Side-chain requirements of a minibinder against a DUF3892 domain

The starting design was a 92-residue minibinder that laid its first two helices against a DUF3892 domain-containing protein from a Betaproteobacteria bacterium. All structures and binding outcomes described here were computed, and none was measured.

Target sequence: MRISCVNTQWVGGIEEISGVGGTERDGSPWTSPVGAVIAAIQDGRPYFVLTPVQALLVSVYVDAAGRKRLKAGFDEDDARLLRLARCA

Starting design: GLSEEELEDFITDFITFIANIYVKENGADIEDVLKKLIKILKKKKVRKKFKKIVEENPDLSKKEIFKEFFRWLKKNGLFESLFDDDDFDDDN

Predicted starting complex, target first:
């Protein structure tokens, strides 16, 4: 699944990813809650983002509070994903 | 030793590295290549070998480790659907 957009929510003044989305090959938009994406990644379904130079596999990491979150490629956190466009 | 979290990071890096090289050289669909590599790297035998290569070669670079692991995968016939005999013959 190619991710090209994110949904966010504000939790205690911090913007957090609540979902991701993109466009299927037939042009159909899709979105998925972040929890469903984490479960799917852990079941082996590939999620990735495209940069001008390469594809970056999206993976699950655990933050300092013990919560599962998404990151792209070699990143240490979700900062790259937060820079994506918001899902329409 | 190598924690499970560190192993997952190495595996993710390996998959990303190999997939981009394969797509660049063969023009394949990136999602299909990622699916196949993830499936291969979920196998317990494969994960154990990757962990062993990393742990036994602390003085090798990440790229050298990936090259050794790729050679092992090829020798064991685990890349038959993705990689032909000449897909990593590129010491240029």
């Amino acid at each position: 699944m190619r991710i090209s957009c994110v949904n966010t929510q504000w939790v205690g003044g911090i913007e957090e990813i609540s979902g991701v989305g993109g466009t299927e090959r037939d042009g159909s938009p899709w979105t998925s809650p972040v929890g469903a994406v984490i479960a799917a990644i852990q079941d082996g379904r590939p999620y990735f983002v495209l940069t001008p130079v390469q594809a970056l596999l999206v993976s699950v990491y655990v933050d300092a509070a013990g919560r599962k979150r998404l990151k792209a490629g070699f990143d240490e956190d979700d900062a790259r994903l937060l820079r994506l466009a918001r899902c329409a | 030793g190598l924690s499970e979290e560190e192993l997952e990071d190495f595996i993710t890096d390996f998959i990303t590295f190999i997939a981009n090289i394969y797509v660049k050289e063969n023009g394949a669909d990136i999602e299909d290549v990622l699916k196949k590599l993830i499936k291969i790297l979920k196998k317990k035998k494969v994960r154990k070998k990757f962990k062993k290569i990393v742990e036994e070669n602390p003085d090798l670079s990440k790229k050298e480790i990936f090259k050794e692991f790729f050679r092992w995968l090829k020798k064991n016939g685990l890349f038959e659907s993705l990689f032909d005999d000449d897909d990593f013959d590129d010491d240029n």

Binder helix 1 ran along a target strand, with Thr12 and Ile15 against the target's Leu57 and Asn20 hydrogen-bonded to the backbone of its Ala55. From helix 2, Ile30 and Leu34 covered the target's Phe48. Salt bridges joined binder Asp9 to target Lys71 and binder Asp29 to target Arg25. Each mutant was compared with the incumbent, the best design up to that point.

The first mutant, D13N with K35N and K42E, was computed to be unfavorable. Asn13 and Asn35 kept their predecessors' contacts with the target's Phe74 and Pro46. Glu42, however, lost the hydrogen bond from Lys42 to the backbone of target Asp43 and only grazed Gly44. A carboxylate cannot donate that bond, which may explain part of the loss.

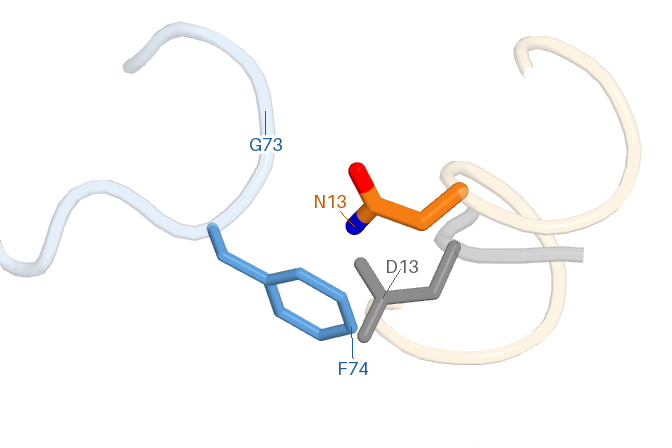
D13N beside target Gly73 and Phe74, with the old side chain gray, the new one orange and target residues blue. Here and below, any dashes link polar atoms that lie close in one sampled model; the discussion ignores those that don't recur across predictions.

T12V, N20L and E31R together were strongly disfavored by the calculation, which found no reliable binding arrangement. Asn20 and Glu31 had hydrogen-bonded to the target backbone at Ala55 and Met1. Leucine cannot form such a side-chain bond and arginine reverses the charge, so either edit could have contributed.

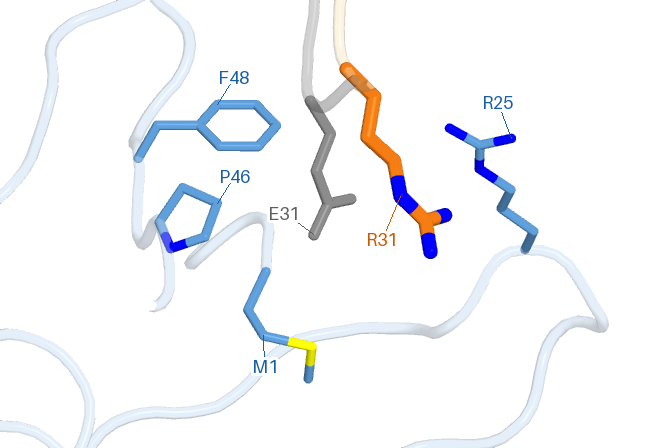
E31R, overlaid on the earlier design's pose, near target Met1, Arg25 and Phe48.

Combining D9N, I15N and L34K was computed to be highly unfavorable, leaving the binder's placement uncertain. The edits removed the charge that paired with target Lys71 and put polar groups where Ile15 and Leu34 had met target Leu57. Burying such groups against a hydrophobic surface was probably costly.

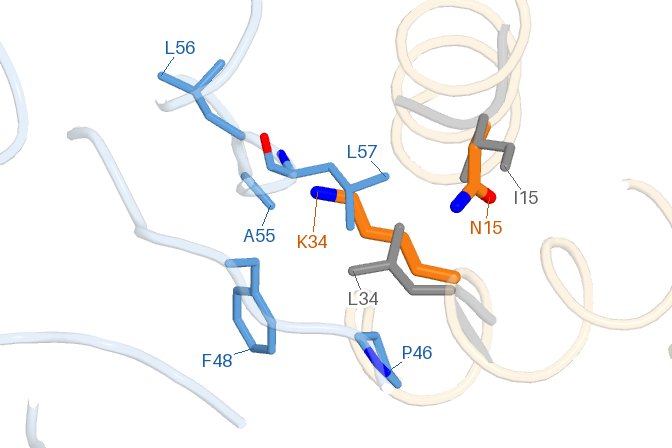
L34K and I15N, overlaid on the earlier design's pose, around target Phe48 and Leu57.

The calculation heavily disfavored T16Y with I30R and K42H, and gave no dependable complex. Thr16 had touched target Phe74, and Ile30 target Phe48 and Ala55. Added bulk at the first site or charge at the second could each have been responsible.

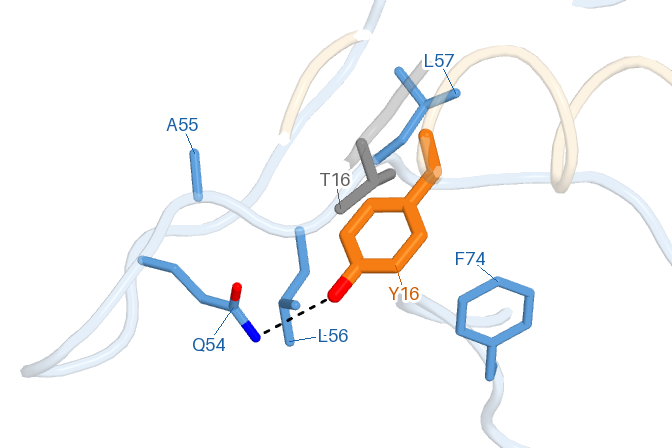
T16Y near target Leu56, Leu57 and Phe74.

L34F, in helix 2, was computed to be highly favorable and became the incumbent. Phe34 retained the leucine's contacts with target Phe48 and Leu57 and also reached Ala55, while binder Thr12 gained a contact with target Ser59. The larger, flat ring appeared to fill this hydrophobic patch more completely.

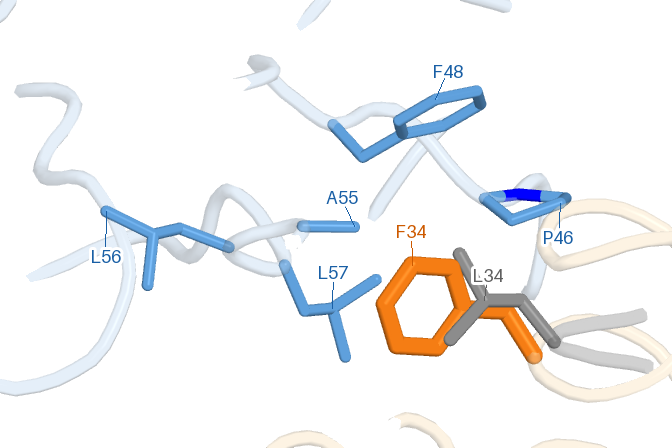
L34F among target Phe48, Ala55 and Leu57.

A mutant carrying D13Y, I30L and E31Y was disfavored by the calculation. Tyr13 and Leu30 kept the same partners as before. Tyr31 lay against target Met1, Pro46 and Phe48 but lacked the glutamate's hydrogen bond to the Met1 backbone, suggesting that extra nonpolar contact was a poor substitute.

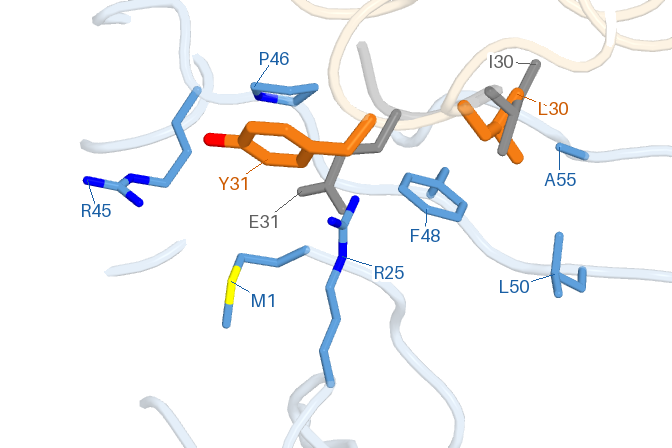
E31Y and I30L near target Met1, Pro46, Phe48 and Ala55.

T16L, I38Q and K42L were together computed to be very unfavorable, and no trustworthy pose emerged. In the incumbent, Thr16 hydrogen-bonded to the backbone of target Leu57, Ile38 rested on target Gly44, Pro46 and Leu57, and Lys42 bonded to the target's Asp43 backbone. The leucines could make neither bond, and glutamine brought polarity to a nonpolar contact.

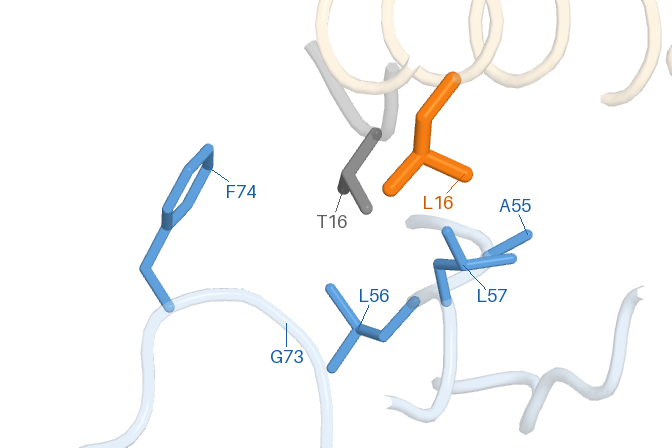
T16L beside target Leu56, Leu57 and Phe74.

On its own, E31Q was computed to be unfavorable. Gln31 preserved both the hydrogen bond to target Met1 and the contact with Phe48, so these did not explain the result. The loss of negative charge near target Arg25 was a possible cause.

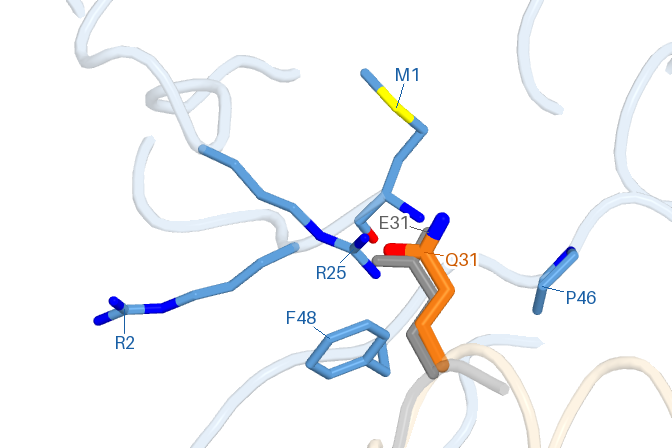
E31Q near target Met1, Arg25 and Phe48.

D13Q was computed to be roughly neutral, and the incumbent stayed. Glutamine touched target Phe74 as aspartate had, implying that this helix 1 contact did not need a charge.

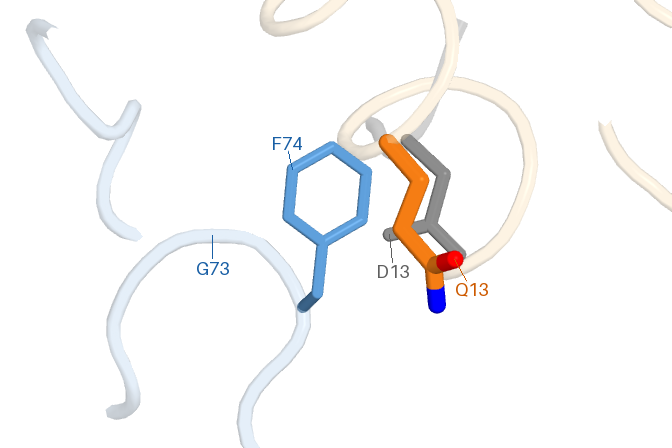
D13Q beside target Gly73 and Phe74.

The single edit T16K was strongly disfavored by the calculation, with no credible docking of the binder. Threonine had fitted against target Leu56 and Phe74 while bonding to the Leu57 backbone. A long, charged side chain probably could not be accommodated there.

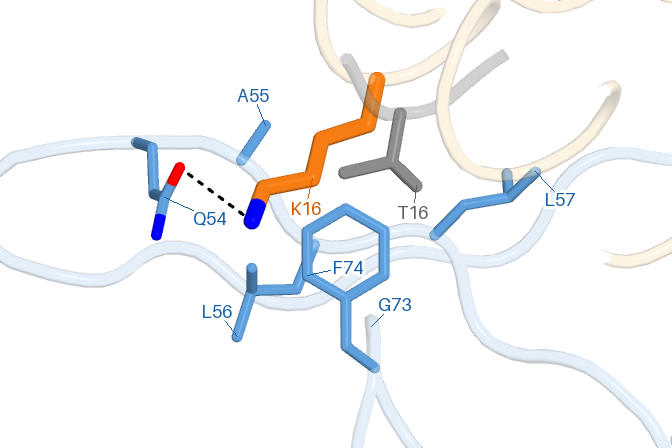
T16K near target Leu56, Leu57 and Phe74.

At the same position, T16S was neither favored nor disfavored by the calculation and was not retained. Ser16 kept the backbone bond and the Leu56 contact but lost target Phe74, which gained a contact from binder Phe66 and a backbone hydrogen bond from binder Asp13. A small side chain with a hydroxyl thus seemed to matter more than threonine's methyl group.

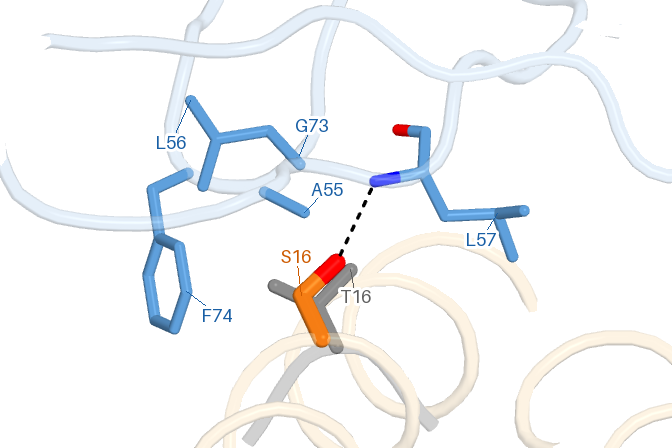
T16S near target Leu56, Leu57 and Phe74.

The combination of D9A, F34W and K42R was computed to be highly unfavorable and yielded no well-defined complex. Alanine could not form the salt bridge to target Lys71, and tryptophan may have been too large for the site between target Phe48 and Leu57. The separate effects were unresolved.

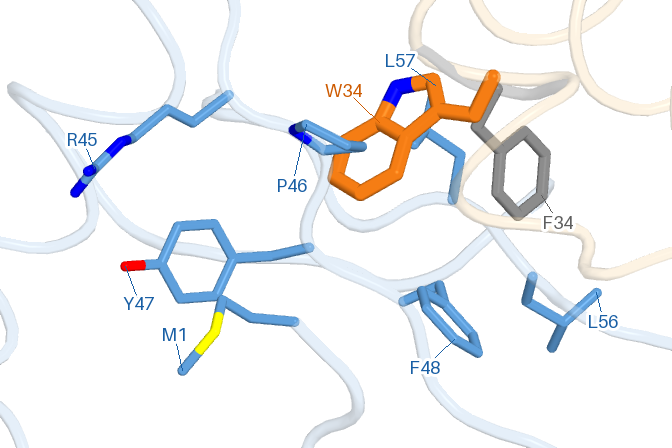
F34W, overlaid on the earlier design's pose, near target Pro46, Phe48 and Leu57.

F17I with K35R and K42R was favored by the calculation and became the incumbent, retaining Phe34. Ile17 settled against target Phe74, which Phe17 had only brushed, and Arg35 stayed on target Pro46. Arg42 lay along target Asp43 and Gly44, with its hydrogen bond now going to the backbone of target Gln42. Binder Glu5 also gained a contact with target Val62. Closer packing at either site may have helped, but no edit was isolated.

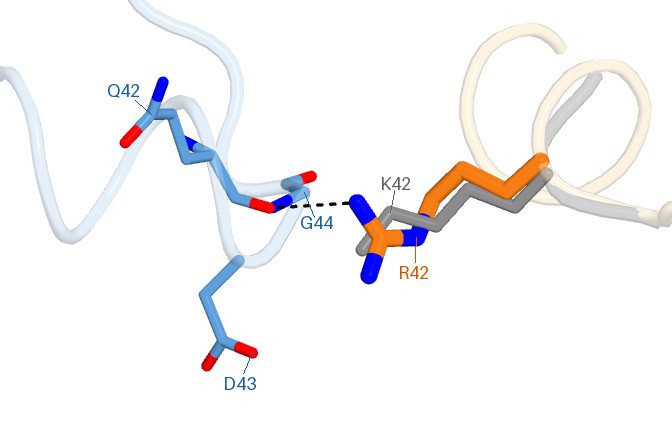
Binder edit K42R beside target Gln42, Asp43 and Gly44.

Next, I17T, F34A and R35K were heavily disfavored by the calculation, which could not place the binder with confidence. Lys35 had been tolerated in earlier incumbents. Likelier causes were the loss of the ring covering target Phe48, Ala55 and Leu57, and the more polar residue facing target Phe74.

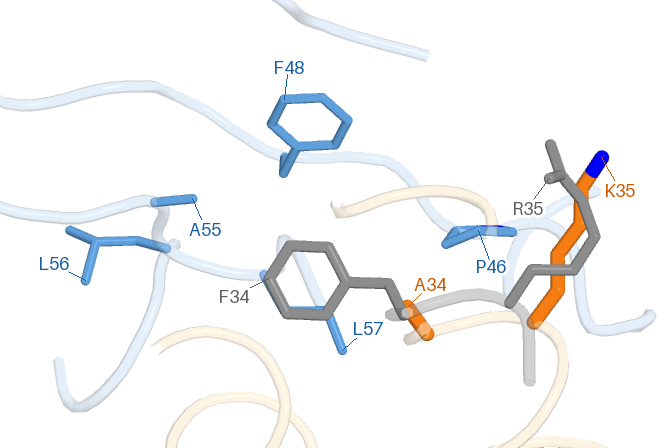
F34A and R35K near target Pro46, Phe48 and Leu57.

A mutant with E5A, F34M and K48R was computed to be unfavorable. Ala5 lost target Val62, while binder position 48, in helix 3, had no persistent target contact before or after. Met34 kept the ring's partners, but binder Glu31 lost a salt bridge to target Arg25 and binder Ile38 lost target Leu57. Flexible methionine may have seated helix 2 less well.

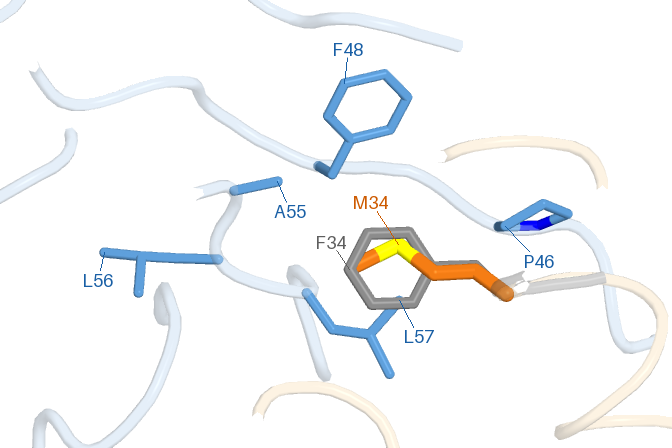
F34M among target Phe48, Ala55 and Leu57.

D13M made little difference in the calculation and was not adopted. Methionine kept the contact with target Phe74, so a hydrophobic side chain offered no evident advantage there.

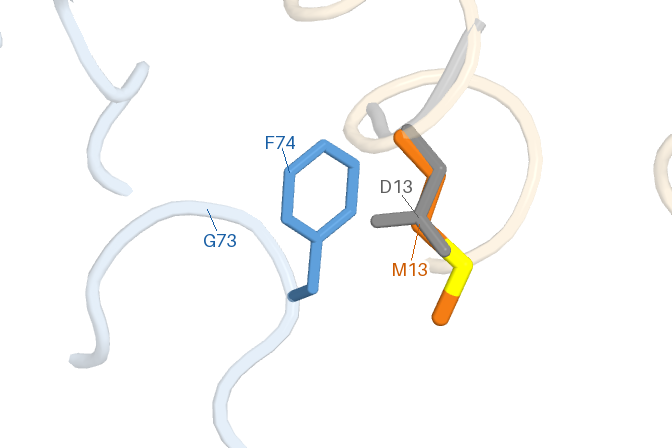
D13M beside target Gly73 and Phe74.

I17K, F34Y and I38L together were computed to be very unfavorable. Lys17 no longer held target Phe74, and Leu38 kept Pro46 but lost Gly44 and Leu57. Tyr34 gained a hydrogen bond to the backbone of target Ala55, yet helix 1 lost its contacts with target Val62 and Ser59, along with the bond from Thr16 to the Leu57 backbone. The new bond apparently could not offset this wider loosening.

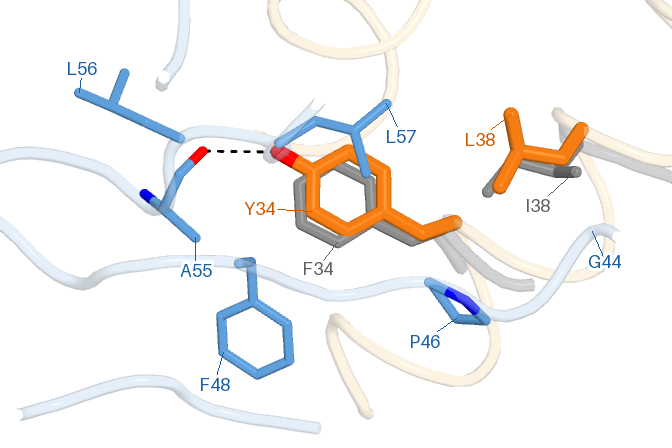
F34Y and I38L near target Pro46, Phe48, Ala55 and Leu57.

The best design overall carried L34F, F17I, K35R and K42R. It was computed to be far more favorable than the start, with a confidently predicted interface.

Final design: GLSEEELEDFITDFITIIANIYVKENGADIEDVFRKLIKILRKKKVRKKFKKIVEENPDLSKKEIFKEFFRWLKKNGLFESLFDDDDFDDDN

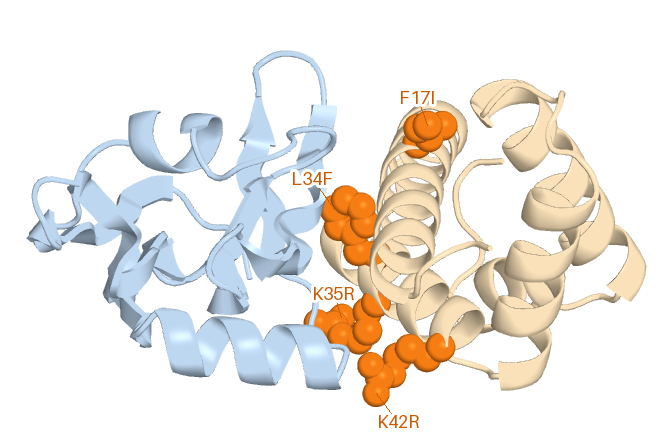
The final complex, with the target pale blue, the binder pale orange and side chains that differ from the start as orange spheres.

The predictions favored a binder that covered the target's Phe48, Ala55 and Leu57 with hydrophobic side chains. Phenylalanine at binder position 34 was the clearest gain, supported by isoleucines at 15, 30 and 38. Mutants with smaller, larger or more polar replacements for that ring all fared worse, although each carried other edits. Position 16 called for a small hydroxyl-bearing residue, threonine or serine, to bond to the target's Leu57 backbone, and position 31 preferred glutamate to glutamine near target Met1 and Arg25.

On less direct evidence, the predictions favored Ile17 against target Phe74, Arg35 on target Pro46 and Arg42 at the helix end formed by target Gln42 and Asp43, while keeping the binder's Asp9 and Asp29 salt bridges and its Asn20 backbone bond. Position 13 accepted aspartate, glutamine or methionine about equally. The changes to avoid were lysine and probably other bulky residues at 16, loss of the negative charge at 31, and polar or charged groups on the hydrophobic patch.